A binder for this site on peptide deformylase from Pseudomonadota faces a mixed chemical problem: aromatic and aliphatic side chains that favor burial lie between a lysine and a strongly acidic stretch, whose charges favor water or a polar partner. The binder here is a helical minibinder of 65 residues. All structures and binding outcomes are computed predictions, with no affinity measurement behind them.

Target sequence: MSVLSIVTVPDKRLSLCSEEVEKVDQSIRKLVDDMFETMHANQGLGLAAVQVGVHKRILVMNVPEEFEDSEDIENVEDKIEGYELYGGPYCIINPKIVDISQEKVKLKEGCLSVPGYFDYIVRPQRIAVQYLDYNGNECIIKAQGWLARCLQHEIDHLNGTVFLKYLSKFKRDFAIEKVKKKERTDLI

Starting binder sequence: MKRSEWQEQYRELVRRLREFVKEKKRRGEKLTREDLKRFALSFAPSFKDSYALEILLDRFERRIR

Computed backbone of the complex, before any changes:
């Protein structure tokens, strides 16, 4: 397993729509293993393949129980039976959103491809997603809270969307400049 | 393996932050977000600028009010 290089804004590769995986084979599983290693080495909760320069519809995520804190959700009555609040590690290949809640929540997001910048994004509170797992088996995940947030963030990457797209042009430009400055400083 | 090590590090960071805040409150000392960040990075410098730390700091900042 190896730690892969992270693609950062404003690299145009992040704007490309990723292609479906035709077969979950040994080469796909090796990439997934490297993606998990990369995600963990960077203290991330999720990672999409496009973020490591591979335009396949693959994401990994791990939202441990300790990350999910009920005090971050102002309305505890919004917790829905049958939806997972945390979990992982997940290997999610060819994800398809099959249900989303009308309920939305505002949570702060960050991204390994936008290092050091965080901002609030409004998204559905719950989603259900069909996918293929590490072995190519058909699965479904029903997620809420931080797990749902992470999943939606990573699926956006597969569609060429970085979370900065939901912000004003000013904030987006500021975030990009901040990333450029940080990368120059880290190289020195 | 490596993902297990990350989860252990994160769990320990959360535990240490809880203890830090509890002790400071017991002594009647005021805490700021910067105090929390400084403490967290003294234990876990590899979490610098991470999303996980950002959310954790937001969470604890709310608790110290």
């Amino acid at each position: 397993m190896s730690v892969l290089s992270i693609v950062t804004v404003p690299d145009k590769r992040l704007s490309l729509c990723s292609e479906e995986v035709e077969k979950v084979d040994q080469s796909i599983r090796k990439l997934v293993d490297d993606m998990f290693e990369t995600m963990h080495a960077n203290q991330g909760l999720g990672l999409a393949a496009v973020q490591v320069g591979v335009h396949k519809r693959i994401l990994v995520m791990n939202v441990p129980e300790e990350f999910e804190d009920s005090e971050d959700i102002e309305n505890v009555e919004d917790k829905i039976e049958g939806y997972e609040l945390y979990g992982g590690p997940y290997c999610i290949i060819n994800p398809k959103i099959v249900d989303i809640s009308q309920e939305k929540v505002k949570l702060k997001e960050g991204c390994l491809s936008v290092p050091g910048y965080f901002d609030y994004i409004v998204r559905p509170q719950r989603i259900a997603v069909q996918y293929l797992d590490y072995n190519g088996n058909e699965c479904i995940i029903k997620a809420q809270g931080w797990l749902a947030r992470c999943l939606q963030h990573e699926i956006d990457h597969l569609n060429g969307t970085v979370f900065l797209k939901y912000l004003s042009k000013f904030k987006r430009d500021f975030a990009i400049e901040k990333v450029k400055k940080k990368e120059r400083t880290d190289l020195i | 393996m490596k993902r297990s090590e990350w989860q252990e590090q994160y769990r320990e960071l959360v535990r240490r932050l809880r203890e830090f805040v509890k002790e400071k409150k017991r002594r009647g000392e005021k805490l700021t977000r910067e105090d929390l960040k400084r403490f967290a990075l003294s234990f876990a410098p590899s979490f610098k600028d991470s999303y996980a730390l950002e959310i954790l700091l937001d969470r604890f900042e709310r608790r110290i009010r």

In the starting model, binder helix 1 sets W6 against target H40, Q43, L45 and P64. Helix 3 brings Y51 and I55 to target F67, K108 and W146, and its arginines pair with target D69, E71 and D72. Each trial mutates the incumbent, the best design so far, and is compared with it. Mutations always refer to the binder.

Trial 1, Y10->E + F47->Y + I55->V, scores far below the starting design. The variant cannot be placed reliably on the target, so only the original contacts offer clues. Binder Y10 rests against target E66 and F67, where a glutamate would remove a ring and could repel E66. Binder F47 meets target Q43, and I55 lies against target F67, K108 and W146. The loss cannot be assigned to any one mutation.

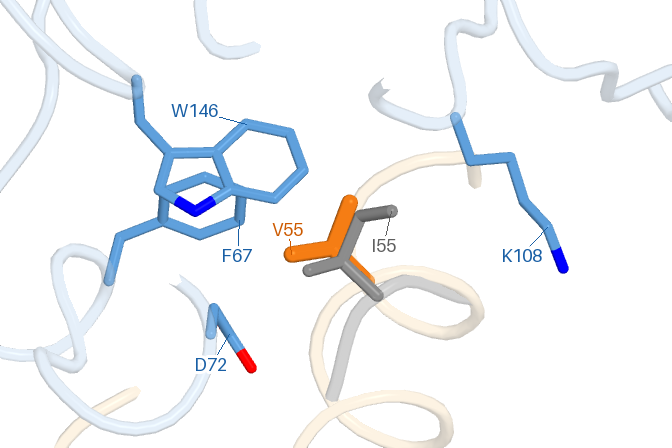
I55->V overlaid on the incumbent's pose near target F67, K108 and W146, with the old side chain gray, the new one orange and target residues blue. Dashes in these pictures mark polar contacts in a single prediction; the text follows the consensus of the predictions, so the two can differ.

In trial 2, R3->I leaves predicted affinity about the same. Isoleucine keeps the arginine's contact with target P89 and adds H40, while binder Y51 loses contact with target W146. This loop position appears to accept either a charged or a nonpolar side chain. As with any tie, the incumbent stays.

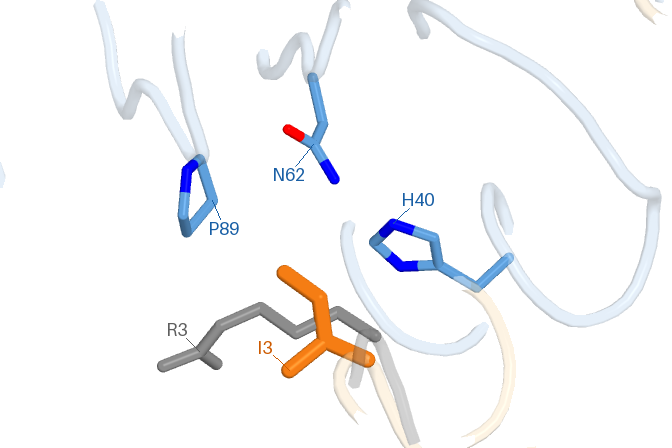
R3->I with target H40, N62 and P89.

Trial 3 introduces E54->V and scores level with the incumbent. Valine still touches target F118 but gives up the glutamate's packing and salt bridge with K108. That ion pair seems dispensable, perhaps because binder D58 also pairs with the lysine.

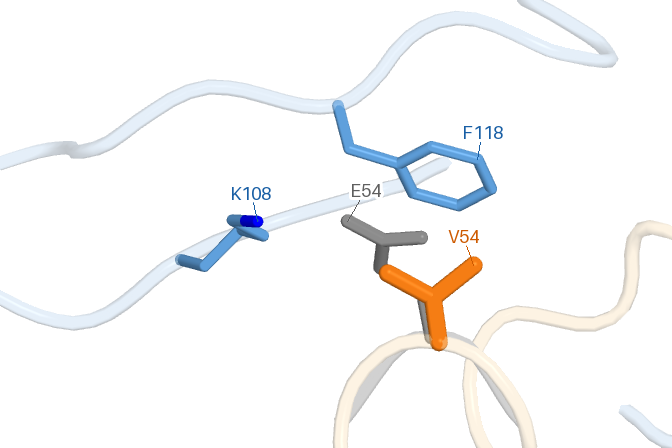
E54->V beside target K108 and F118.

Trial 4, S50->V + Y51->N + D58->Q, is expected to reduce affinity sharply. No dependable binding geometry emerges. In the incumbent, Y51 nestles among target L45, F67, K108, E109, G110, F118 and W146, a space that the small, polar asparagine is unlikely to fill. Removing the salt bridge from binder D58 to target K108 may add to the loss, as may replacing S50, which only grazes target Q43 and F118.

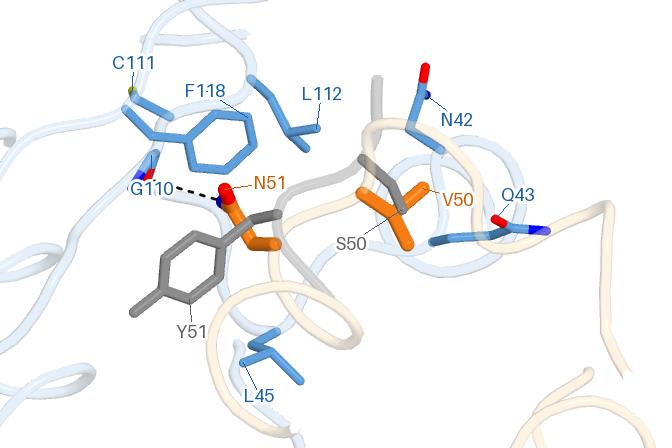
S50->V + Y51->N among target Q43, L45, G110 and F118.

With R62->Q in trial 5, the modelled interaction is essentially unchanged. Binder positions 62 and 59 both lose their salt bridges to target D72, while binder R18 finds target E71. The acidic stretch appears able to trade partners at little cost.

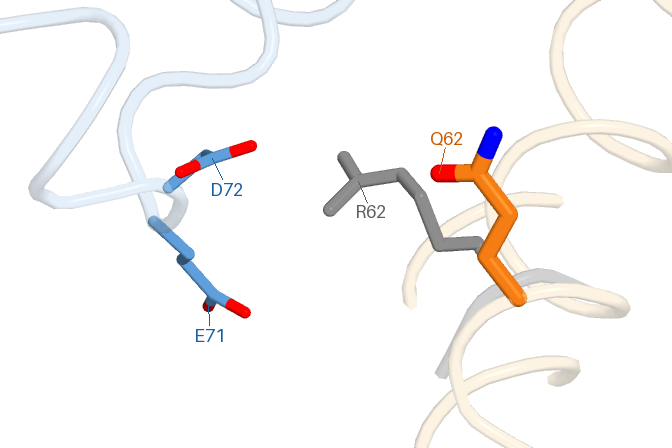
R62->Q near target E71 and D72.

Trial 6 combines Q7->S + I55->V + R62->Q and underperforms in silico. Serine loses the contact of Q7 with target P64, and valine retains target F67 and W146 but no longer reaches K108. Position 62 again releases target D72, while binder R59 exchanges target D69 for I73. Since R62->Q alone is neutral, the shorter side chains at 7 and 55 are the likelier causes, though their effects are not separated.

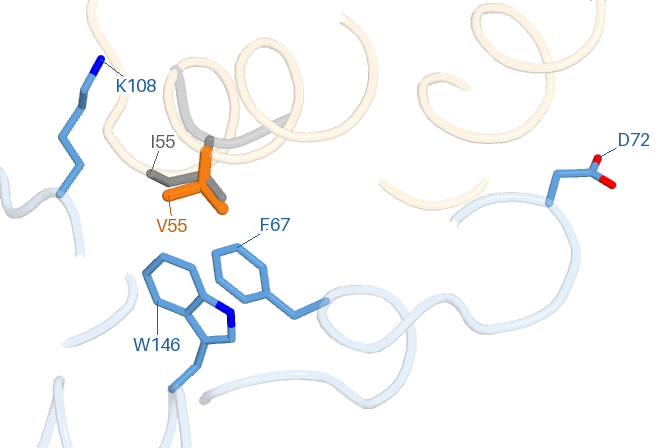
I55->V with target F67, D72, K108 and W146.

R62->K, in trial 7, makes no appreciable difference to computed affinity. Lysine preserves the charge but only brushes target D72, where arginine forms a salt bridge. Binder Y51 also loses target W146, and R59 its bridge to target D69. The result again suggests that an ion pair at 62 is optional.

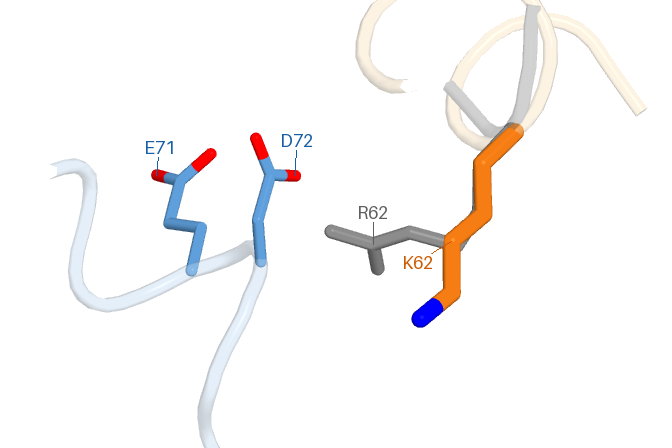
R62->K near target E71 and D72.

Trial 8 makes the mutation R33->E, which is computed to be unfavorable. Binder R33, on helix 2, sits near the like charge of target K108, so a reversal might seem helpful. Yet glutamate forms no lasting target contact. Elsewhere, binder D58 gains a hydrogen bond to target Y120 and R59 loses its bridge to target D69. That bridge also disappears in trial 7 without penalty, so the contacts do not explain this result.

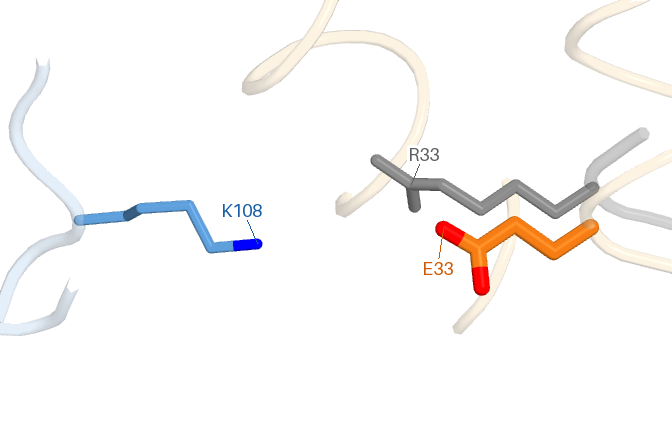
R33->E and target K108.

In trial 9, F47->H performs on a par with the incumbent in silico. Histidine lies against target Q43 as phenylalanine does, suggesting that a more polar ring serves equally well in this loop. Binder A52 gains contact with target F67, while W6 loses target P64.

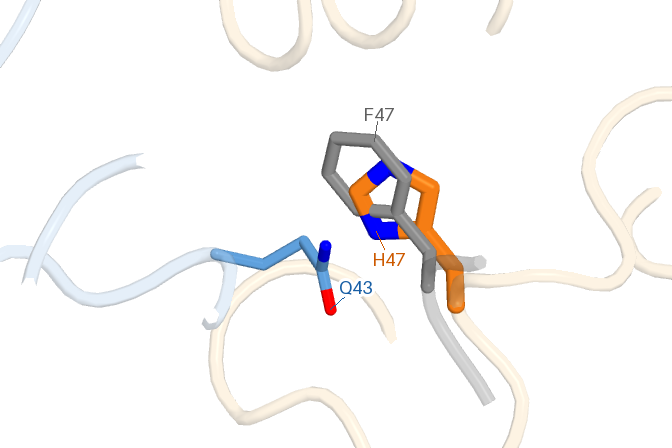
F47->H beside target Q43.

Trial 10 introduces Y51->R, and the modelled interaction gets much weaker. The variant has no trustworthy bound arrangement. Tyrosine fills the pocket lined by target L45, F67, F118 and W146 and hydrogen-bonds to the backbone of target K108. Arginine probably fits these nonpolar walls poorly and would bring positive charge close to the lysine. Here the large loss is traceable to position 51 alone.

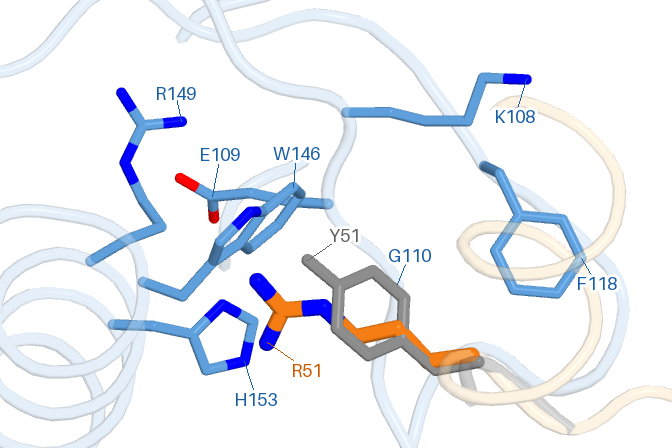
Y51->R overlaid on the incumbent's pose, with target K108, F118, W146, R149 and H153.

For K2->N in trial 11, the prediction hardly moves. Lysine has no stable partner on the target, and asparagine merely skims target H40. Binder R59 loses its bridge to target D69 and its packing against D72, apparently without consequence.

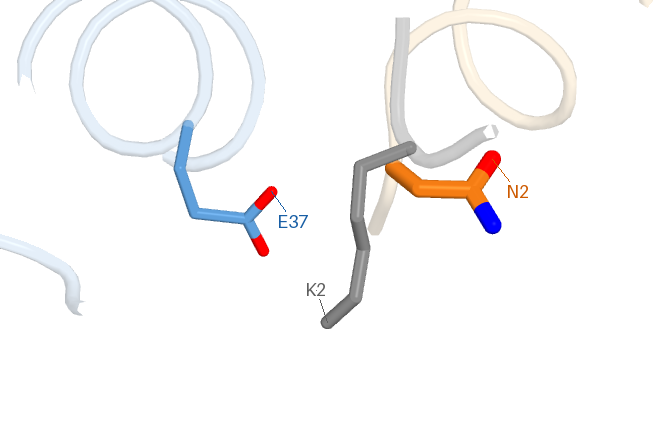
K2->N with target E37.

Trial 12, Q7->N + A52->L + I55->L, scores below the incumbent. Asparagine keeps only a glancing contact with target N62 and P64. Leucine 52 presses against target Q43, L45 and F67, more than alanine reaches, and leucine 55 retains the isoleucine's partners, while binder Y51 loses target W146. Added contact thus need not mean a better fit. Crowding near the pocket or the shorter reach at 7 could be responsible.

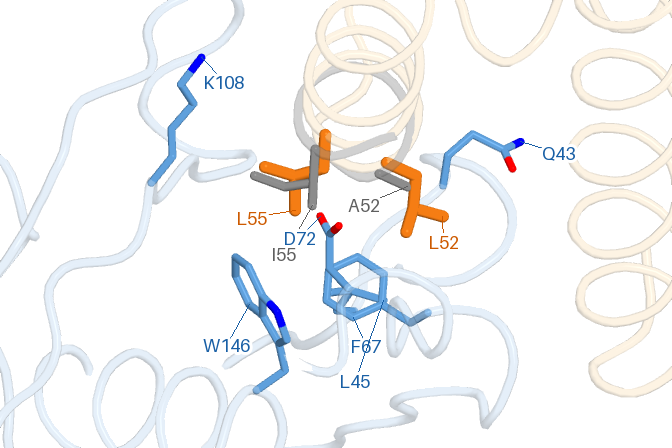
A52->L + I55->L among target Q43, L45, F67, K108 and W146.

Trial 13 carries Y51->F + E54->D + R59->K and is computed to be neutral. Phenylalanine keeps all of the tyrosine's packing partners without its hydrogen bond to the target K108 backbone. Aspartate still pairs with target K108, and lysine keeps the hydrogen bond to the target F67 backbone while dropping the bridges to D69 and D72. Unless the mutations offset each other, the ring at 51 matters more than its hydroxyl.

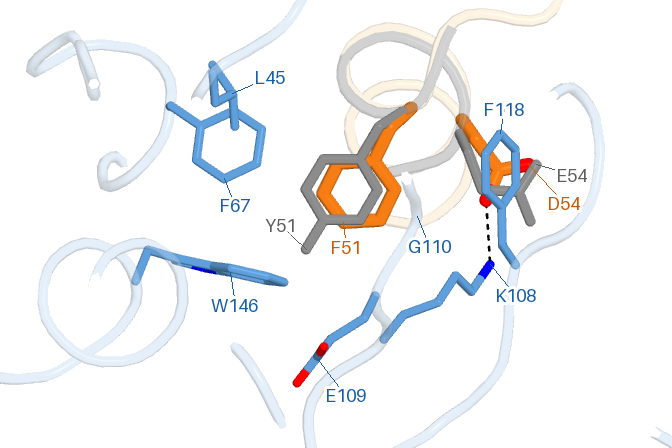
Y51->F + E54->D with target L45, F67, K108, F118 and W146.

In trial 14, A52->P is expected to enhance affinity, and the variant becomes the incumbent. Alanine only grazes target Q43 and F67, whereas proline sits against both. Position 52 lies in the first turn of helix 3, where proline is well tolerated and may stiffen the backbone next to Y51. The binder's N-terminus also gains contacts, M1 with target P64 and G87 and the K2 backbone with target N62. Meanwhile, binder W6 loses target P64 and Y51 loses target W146.

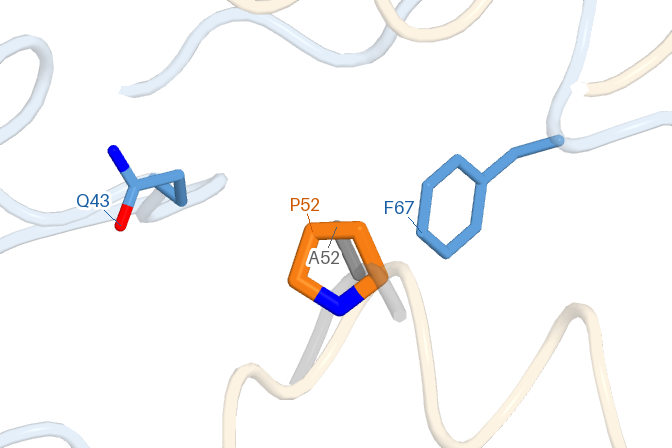
A52->P beside target Q43 and F67.

Trial 15 adds Q7->E to the new incumbent and scores about the same. Glutamate keeps a hydrogen bond to target N62 but loses the glutamine's contacts with the N62 backbone and P64. Binder W6 and Y10 now reach target P64, and W6 hydrogen-bonds to target Q43, possibly compensating. The recently gained contacts of binder M1 and K2 vanish, which suggests that the proline's benefit does not depend on them.

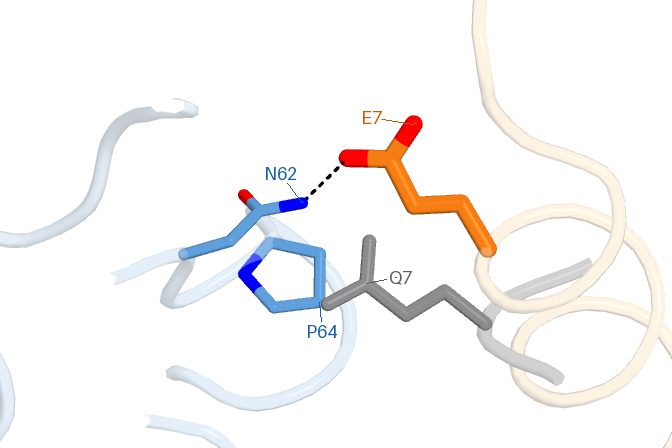
Q7->E with target N62 and P64.

With R18->K + S46->N + D58->M in trial 16, the modelled interaction weakens. Methionine lies along target K108 and Y120 but cannot form the aspartate's salt bridge to K108. Position 18 loses its faint contact with target D69 and E71, position 46 still just brushes target Q43, and the same N-terminal contacts disappear as in trial 15. The missing charge at 58 is a plausible cause, although it is not tested alone.

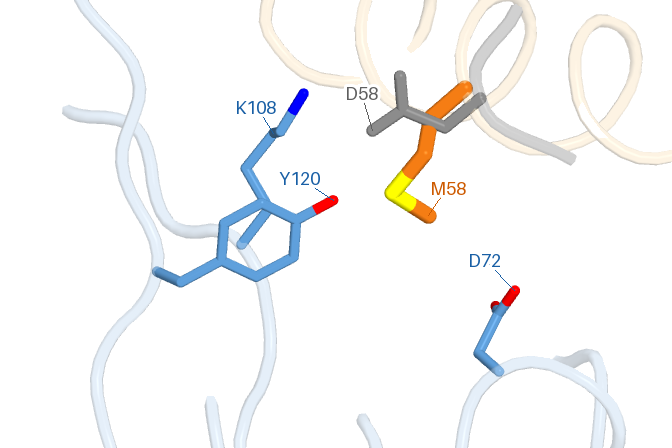
D58->M near target D72, K108 and Y120.

Trial 17, M1->S + S4->P + R59->Q, outperforms the incumbent in silico, and all three mutations are kept. Serine 1 gives up the methionine's contacts with target V63, P64 and G87. Proline 4 stays against target H40 without the serine's hydrogen bond. Glutamine 59 still bonds to the target F67 backbone but releases D69 and the E66 backbone. Elsewhere, binder V14 meets target E66, and S46 and F47 engage target Q43, while some polar links to target N62 and E65 lapse. A stiffer approach to helix 1 or better overall seating may help, but no single mutation can be credited.

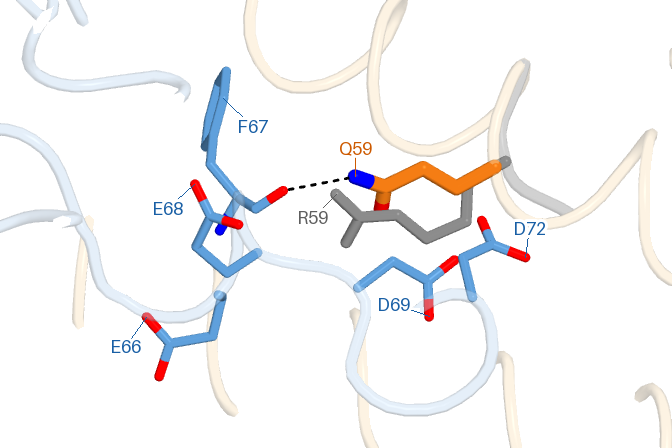
R59->Q with target E66, F67, D69 and D72.

The best design overall carries M1->S + S4->P + A52->P + R59->Q. It scores far above the starting design, and its interface is predicted with confidence.

Final binder sequence: SKRPEWQEQYRELVRRLREFVKEKKRRGEKLTREDLKRFALSFAPSFKDSYPLEILLDQFERRIR

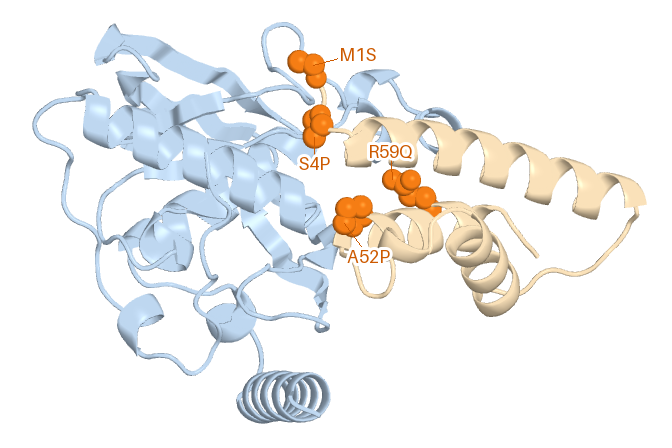
The final complex, with the target pale blue, the binder pale orange and side chains that differ from the start as orange spheres.

The predictions favor a binder built around an aromatic ring at position 51, tyrosine or apparently phenylalanine, seated among target L45, F67, K108 and F118. Beside it they favor proline at 52 against target Q43 and F67. Isoleucine at 55 and aspartate at 58, both meeting target K108, are best retained, although that evidence comes from combined mutations. On helix 1, W6, Q7, Y10 and R11 cover target H40, P64, E66 and F67; W6 and R11 are never varied, so their roles rest on contacts alone. Position 59 appears to suit a hydrogen-bond donor for the target F67 backbone, with no need for charge, and the salt bridges at 54 and 62 are individually dispensable. The predictions argue against arginine at 51 and glutamate at 33 and, less certainly, against a small polar residue at 51, an acid at 10, a much shorter side chain at 7, valine at 55, paired leucines at 52 and 55, or loss of the charge at 58.